# Substitutions in a nanobody directed at bacterial RecX

The site on the bacterial regulatory protein RecX poses a mixed chemical problem. Its largely helical surface sets aromatic and aliphatic side chains beside glutamines, charged residues and exposed backbone, so a binder must cover nonpolar surface while satisfying the polar groups around it. All structures and binding effects described here are computed predictions, not measurements.

Target sequence: MTEEEPSYAQALQKAFRALAARDRSEREIRTRLKTGKFDDATVDSVVKRLYELGYLDDVAVARRWVRNLAVERLMSDRRIGVRLSDRGLDREVIRASLEEVRREISEAAAVRKILRREIGRTPLPAGTKERQKMVRRLMGLGFPPEAVFDNIREIGNEEEDIP

Starting nanobody: QVKLQQSGGGLVQPGGSLRLSCAASESVFRIAQMGWYRQAPGNQRELVATILLIPIILYADSVKGRFTISRDNAKNTVYLQMNNLEPGDTAVYYCNLIFLARPGRFSDYWGQGTQVTVSS

Modelled complex:
Amino acid sequence: MTEEEPSYAQALQKAFRALAARDRSEREIRTRLKTGKFDDATVDSVVKRLYELGYLDDVAVARRWVRNLAVERLMSDRRIGVRLSDRGLDREVIRASLEEVRREISEAAAVRKILRREIGRTPLPAGTKERQKMVRRLMGLGFPPEAVFDNIREIGNEEEDIP
Amino acid sequence: QVKLQQSGGGLVQPGGSLRLSCAASESVFRIAQMGWYRQAPGNQRELVATILLIPIILYADSVKGRFTISRDNAKNTVYLQMNNLEPGDTAVYYCNLIFLARPGRFSDYWGQGTQVTVSS
């Protein structure tokens, strides 16, 4: 029997079940194995082997998660960062993935899409309750003030400024 | 897209033997696991035997020494030889395949299930 301590084979099987269910970070796999009562040496050996085989890839997982959250869900960098950190991705991986996706869709563009979905081209004049409410909402979603105010100011003027 | 076709199974007396087969409809690139699970009425599906990374094999304690899992890579087929069957082995047996679809992403597939009944 190759090693194969029953605990190593059992840990590997548990890891494969978890990976088959959905994308997972290295930390998520480590947490599952530790909850399963596998010792650190076993967990380290399984994780190392999974990386060698390309079965774990935090960078690839981060790129997929960030793209979905930024493009499909129109989330701010702040909210995406918290979400990915909670999923066990390290800070540098998160930063690099966000930098990449923001070359495709900026936070300002995301705010513009949110506004088009929710209020179309309806202007929000300074001093109105409607503007104050929308500003608080977008700021509460974590968007930077510049992206929020530039879009609020420009609503109604886009694509129709010059006939 | 990948389909698993199971064959074998049936009714057998205690002490008897059966051989289950599971063939994948097409070759898959990076197989992480091929194996067998079973589910008796009122119970959760449980692992019986699986081939992880060759040569690593995992058996449930209840079947060690009686069941043998094997694989024919040329035919994309996994087998379960079940010897000295007991009434407690009565269950629906499911073939399972886990493979790497993309970097860091897996897919899994299950066969349709085949009944194994052990009765005197």
């Amino acid at each position: 029997m190759t090693e194969e301590e029953p605990s190593y084979a059992q840990a590997l099987q548990k890891a494969f079940r978890a990976l088959a269910a959905r994308d997972r970070s290295e930390r998520e796999i480590r947490t599952r194995l530790k909850t399963g009562k596998f010792d650190d040496a076993t967990v380290d050996s399984v994780v190392k082997r999974l990386y060698e085989l390309g079965y774990l890839d935090d960078v690839a997982v981060a790129r997929r998660w960030v793209r979905n959250l930024a493009v499909e869900r129109l989330m701010s960098d702040r909210r995406i960062g918290v979400r990915l950190s909670d999923r066990g991705l390290d800070r540098e991986v998160i930063r690099a993935s966000l930098e990449e996706v923001r070359r495709e869709i900026s936070e300002a563009a995301a705010v513009r899409k949110i506004l088009r979905r929710e209020i179309g081209r309806t202007p929000l004049p300074a001093g109105t309750k409607e503007r104050q409410k929308m500003v608080r909402r977008l700021m509460g979603l974590g968007f930077p003030p510049e992206a929020v105010f530039d879009n609020i100011r420009e609503i109604g003027n886009e694509e129709e400024d010059i006939p | 897209q990948v389909k698993l076709q199971q064959s074998g199974g049936g009714l057998v007396q205690p002490g008897g033997s059966l051989r289950l087969s599971c063939a994948a409809s097409e070759s898959v690139f990076r197989i992480a696991q091929m194996g067998w699970y079973r589910q008796a009425p009122g119970n959760q599906r449980e692992l019986v035997a699986t081939i992880l990374l060759i040569p690593i094999i995992l058996y449930a304690d209840s079947v060690k020494g009686r069941f043998t899992i094997s694989r024919d890579n040329a035919k994309n087929t996994v087998y379960l030889q079940m010897n000295n069957l007991e009434p407690g082995d009565t269950a629906v047996y499911y073939c399972n395949l886990i493979f790497l679809a993309r970097p860091g992403r897996f897919s899994d597939y299950w066969g349709q299930g085949t009944q194994v009944t052990v009765s005197s």

Residues are numbered sequentially along each chain, not by an antibody scheme. Substitutions are always in the binder. Each variant is made from, and compared with, the best design so far, called the reference.

(1) In predicted binding, A32Y + I56R is a large step backward from the reference. Ala32 in CDR1 lies against target Phe16 and Tyr55, and Ile56 in CDR2 against target Tyr8 and Ala9. The variant has no reliable pose. Crowding by tyrosine or a charge on nonpolar surface could each be responsible.

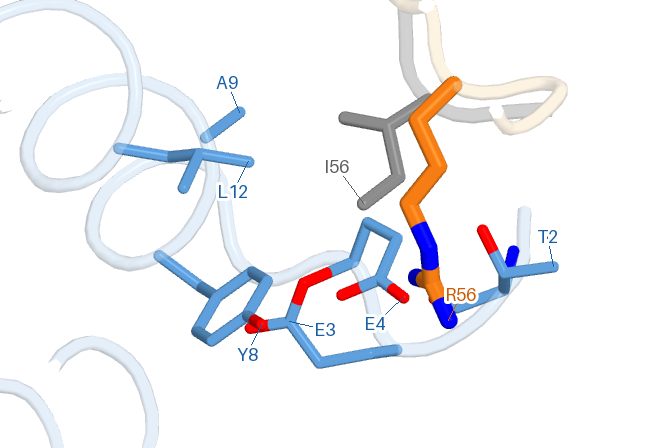
I56R overlaid on the reference pose near target Tyr8, Ala9 and Leu12, with the old side chain gray, the new one orange and target residues blue. Only one of the repeated predictions is pictured each time, with dashes for its possible hydrogen bonds; a bond that most other predictions lack is treated as absent in the text.

(2) Consider R30W + L58N. Predicted affinity is sharply lowered. In the reference, CDR1 Arg30 hydrogen-bonds to the backbone of target Leu53, and CDR2 Leu58 covers target Ala9, Gln10 and Gln13. Tryptophan lacks arginine's flexible reach and asparagine offers less nonpolar surface, but no dependable pose emerges to show which matters.

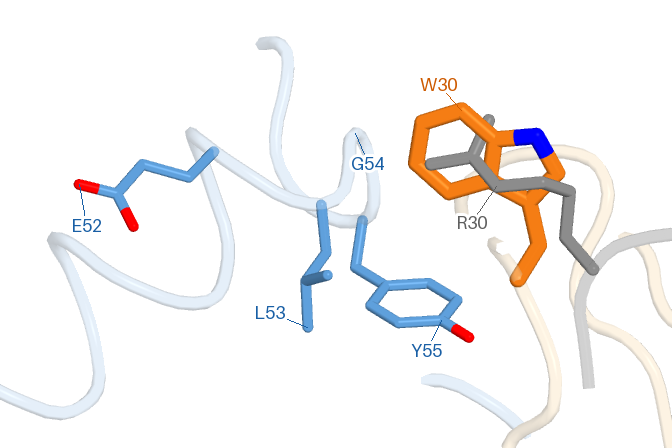
R30W near target Leu53, Gly54 and Tyr55.

(3) Next to the reference, Q33L + F106D is predicted to bind far worse. Gln33 in CDR1 only grazes the target, whereas Phe106 in CDR3 rests on target Phe16, Leu19, Ala20 and Tyr55. The variant cannot be placed with confidence. Burying a carboxylate in that hydrophobic patch is a plausible cost, although Q33L may contribute.

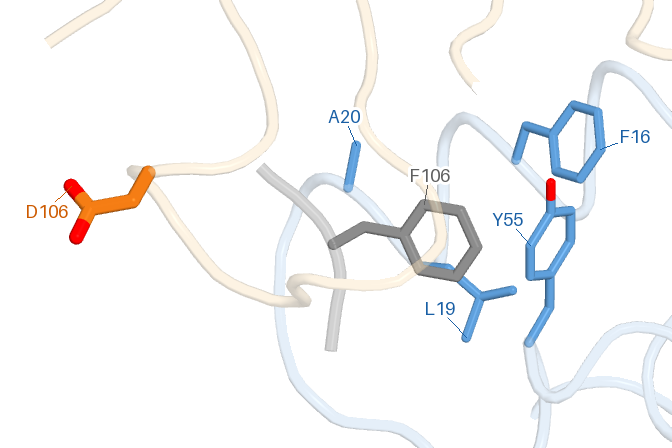
F106D overlaid on the reference pose, with target Phe16, Leu19, Ala20 and Tyr55.

(4) With R30K + L58F in the binder, computed affinity falls steeply. Both substitutions keep their chemical class, yet the pose becomes uncertain. Lysine may not reproduce the bond from Arg30 to the target backbone, or a rigid ring may fit poorly where Leu58 meets target Ala9, Gln10 and Gln13.

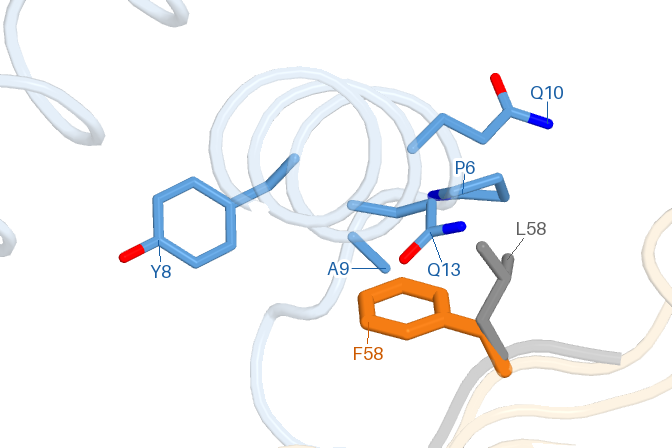
L58F overlaid on the reference pose, with target Ala9, Gln10 and Gln13.

(5) I54D + L100H is expected to raise affinity. In CDR3, His100 keeps the contact that leucine makes with target Tyr55 and adds a hydrogen bond to the backbone of target Gly54. Position 54 in CDR2 makes no persistent contact as either residue. A ring that both packs and hydrogen-bonds is the likelier source of the gain, though it is not tested alone. This variant becomes the reference.

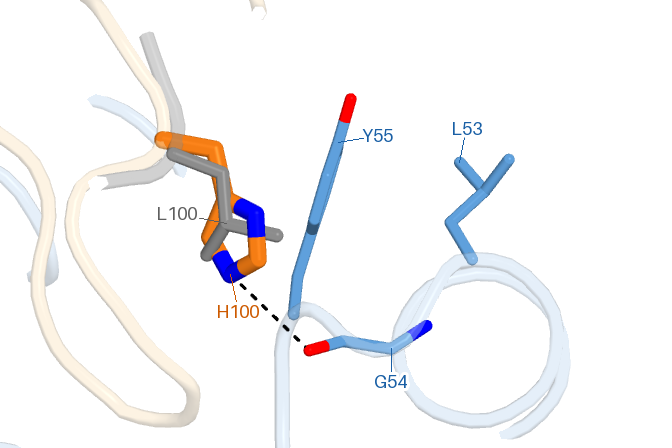
L100H with target Leu53, Gly54 and Tyr55.

(6) G104R + F106L is a major setback in modelled binding. In CDR3, Gly104 makes backbone hydrogen bonds with target Arg24 and Tyr55, which Arg104 trades for a salt bridge to target Asp57. Leu106 touches the same four residues as phenylalanine but loses the backbone bond to target Leu19. Binder Gln33, Leu53 and Ile56 each lose a contact, while Trp110 gains one with target Arg17. The loop may need glycine's flexibility, but the two effects are not separated here.

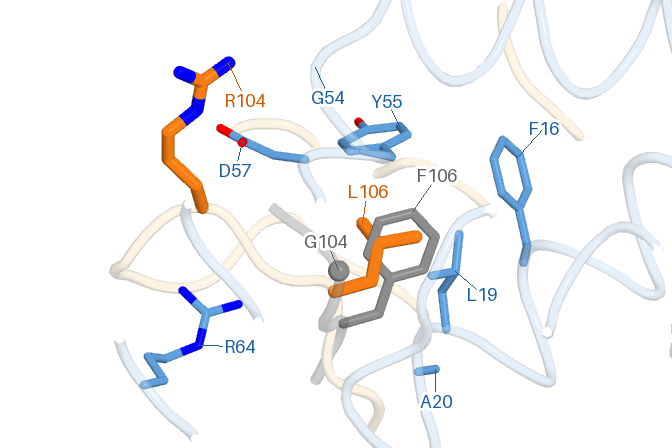
G104R + F106L with target Phe16, Leu19, Tyr55 and Asp57.

(7) For L52K + D108S, predicted affinity is greatly lowered, and no credible pose remains. In the reference, CDR2 Leu52 contacts target Ala9, Leu12, Gln13 and Phe16, while CDR3 Asp108 forms a salt bridge with target Arg17. The pair brings a charge to a mostly nonpolar surface and removes an ion pair, either of which could be costly.

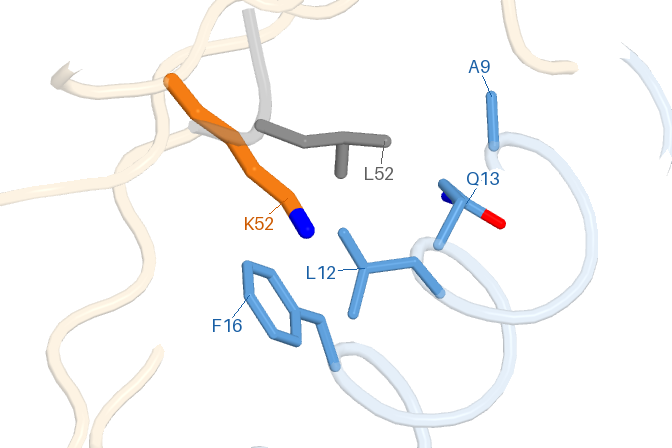
L52K overlaid on the reference pose, with target Ala9, Leu12, Gln13 and Phe16.

(8) The L52Y variant is predicted to bind worse than the reference. Tyr52 gains hydrogen bonds to target Gln13 but leaves target Ala9. Nearby, binder Leu53 loses its packing on target Leu12, Phe16 and Leu53, and binder Asp54 gains a salt bridge to target Arg49. The added polar contacts bring no net benefit, perhaps because the ring is too bulky here.

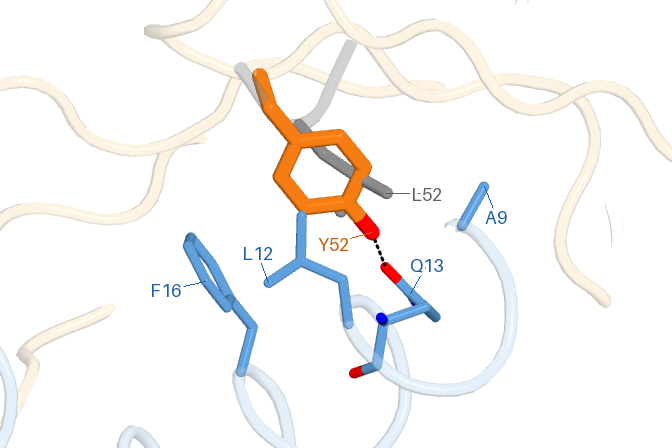
L52Y with target Ala9, Leu12, Gln13 and Phe16.

(9) When R102P + F106Y is introduced, computed affinity falls. Proline removes both the packing and the like-charge approach between CDR3 Arg102 and target Arg64, and neighbouring Pro103 leaves target Asp57. Tyr106 still covers the hydrophobic patch, but bonds to the backbone of target Tyr55 instead of Leu19. Gains at binder Arg30 and Leu53 do not compensate. Either proline's rigidity or the added hydroxyl may unsettle the loop.

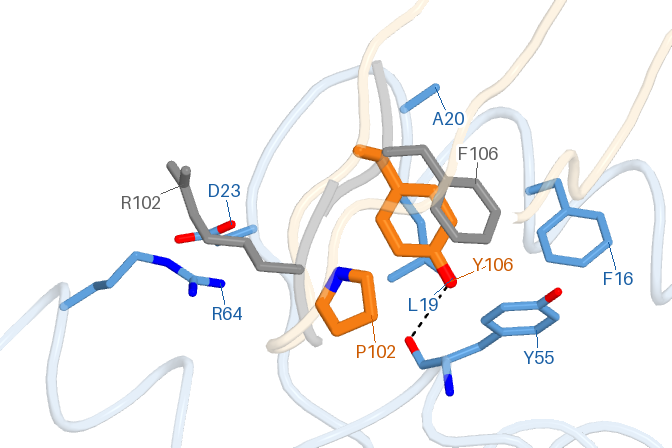
R102P + F106Y with target Phe16, Leu19, Tyr55 and Arg64.

(10) L58T + R105M is expected to lower affinity severely. In the reference, CDR3 Arg105 hydrogen-bonds to the backbone of target Leu19 and Ala20 and forms a salt bridge with target Asp23. Methionine's side chain can supply no such polar contacts, and threonine shortens the side chain facing target Ala9, Gln10 and Gln13. With no trustworthy pose, the loss cannot be apportioned.

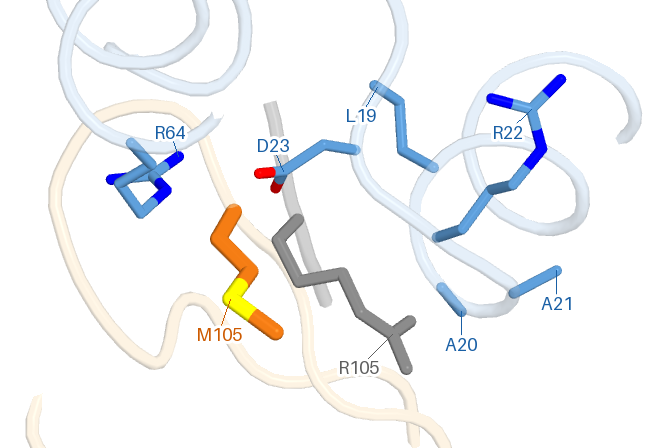
R105M with target Leu19, Ala20, Arg22 and Asp23.

(11) In predicted binding, R105Y is neither a clear gain nor a clear loss. Tyrosine gives up the hydrogen bonds and salt bridge of Arg105 and lies against target Arg64 instead. Those bonds thus appear replaceable, which casts some suspicion on L58T in the preceding variant. The reference keeps Arg105.

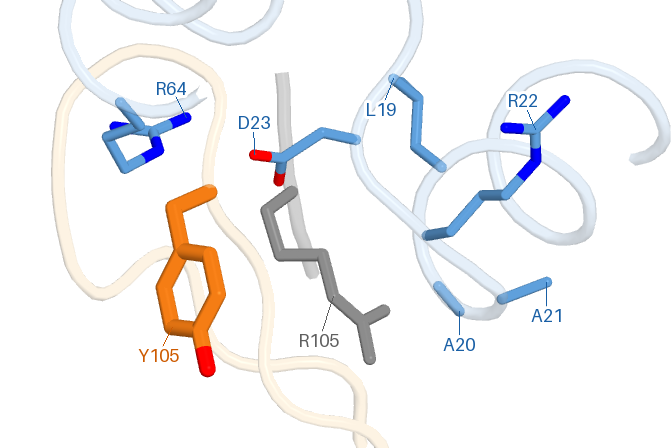
R105Y with target Arg22, Asp23 and Arg64.

(12) With A32Y + L52A, modelled affinity is far lower and the pose is unresolved. Alanine removes most of the side chain by which Leu52 meets the target helix, while tyrosine adds bulk where Ala32 meets target Tyr55. Both variants containing A32Y fare badly, suggesting limited room there, although neither isolates it.

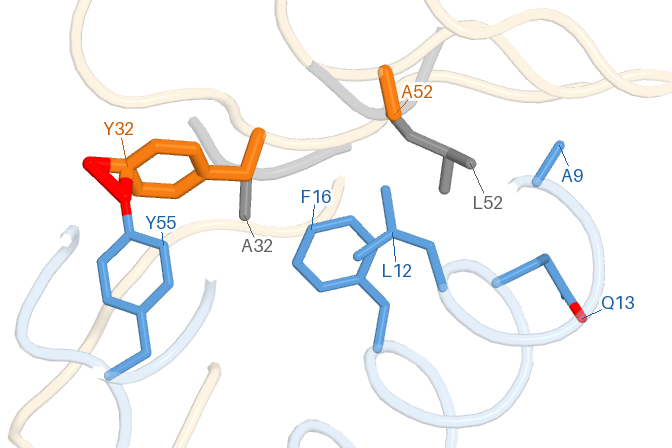
A32Y + L52A with target Leu12, Phe16 and Tyr55.

(13) The L52S + R102W variant is predicted to bind better than the reference. Ser52 only brushes target Leu12 and Phe16, and Trp102 makes slight contact with target Arg64 without arginine's repulsion. Binder Gln33 gains a hydrogen bond to target Gln13. As with L52Y, binder Asp54 pairs with target Arg49 and binder Leu53 loses its packing, so these two shifts alone do not explain either outcome. Relief of repulsion and a smaller residue at 52 may both help. Both substitutions are carried forward.

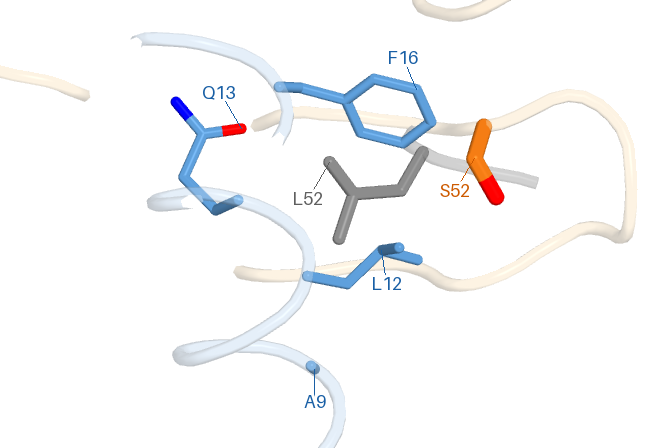
L52S with target Ala9, Leu12, Gln13 and Phe16.

(14) With F106L alone, computed affinity rises. In this reference, Phe106 packs only against target Leu19 and Tyr55. Leucine also reaches target Phe16 and Ala20 and restores the backbone bond to Leu19. Binder His100 and Arg105 gain contacts, while Ala32, Ile98 and Pro103 each lose one. The smaller side chain apparently seats the loop better. This points to G104R as the liability in variant 6, although the background differs. Leu106 is retained.

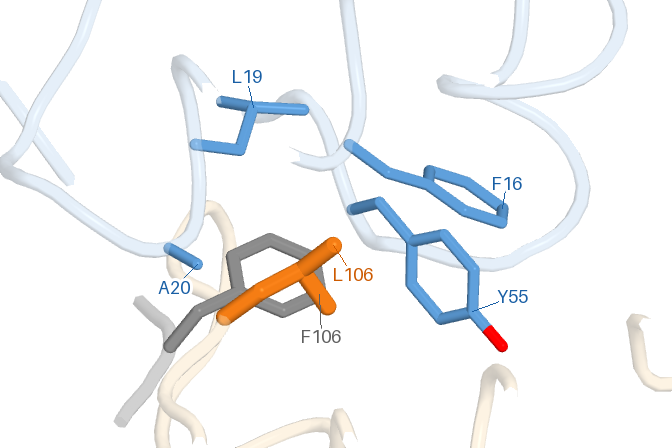
F106L with target Phe16, Leu19, Ala20 and Tyr55.

(15) S52L + L53V is expected to leave affinity about the same. Leu52 regains target Ala9, Gln13 and Phe16, and Val53 packs against target Phe16 and Leu53, where the binder's leucine makes only glancing contacts. However, binder Gln33 loses its contacts with target Gln13 and Phe16, and Ile56 leaves target Leu12. Gains and losses seem to cancel, and the reference stands.

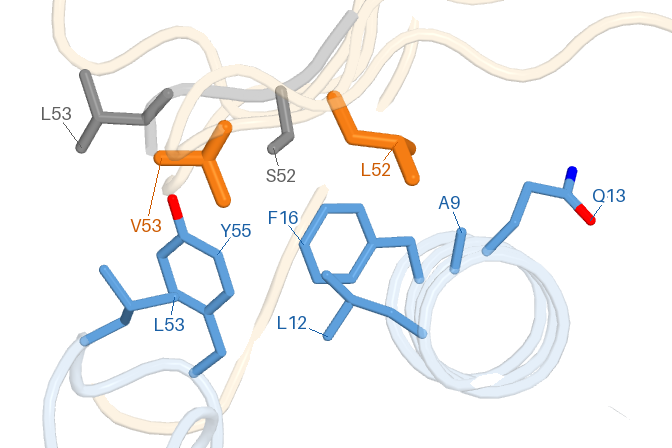
S52L + L53V with target Leu12, Gln13, Phe16 and Leu53.

The best design overall is variant 14, carrying L52S + I54D + L100H + R102W + F106L. It has a confidently modelled interface and is predicted to bind far better than the starting nanobody.

Final sequence: QVKLQQSGGGLVQPGGSLRLSCAASESVFRIAQMGWYRQAPGNQRELVATISLDPIILYADSVKGRFTISRDNAKNTVYLQMNNLEPGDTAVYYCNLIFHAWPGRLSDYWGQGTQVTVSS

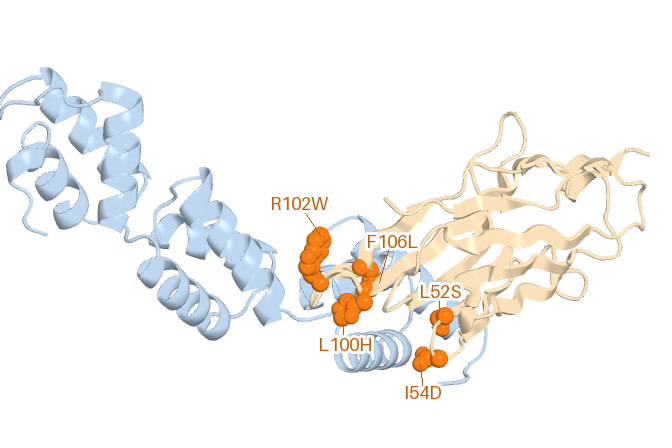
The final complex, with the target pale blue, the binder pale orange and side chains that differ from the start as orange spheres.

For this target, the predictions favor a hydrophobic residue at binder position 106, with leucine preferred in the final background, against target Phe16, Leu19, Ala20 and Tyr55. Binder Ile56 and Leu58 supply aliphatic cover for the target's first helix, and every pair that alters either fares badly. Around this packing, the favored design places His100 at the backbone of target Gly54, Asp108 and Asp54 opposite target Arg17 and Arg49, and Gln33 and Tyr37 at target Gln13. Position 52 accepts serine or leucine, position 105 accepts arginine or tyrosine, and a neutral residue at 102 may help beside target Arg64.

The predictions disfavor tyrosine at 52. On the weaker evidence of paired substitutions, they also disfavor enlarging Ala32 or Gly104, removing Asp108 or Arg30, and placing charge at 52, 56 or 106.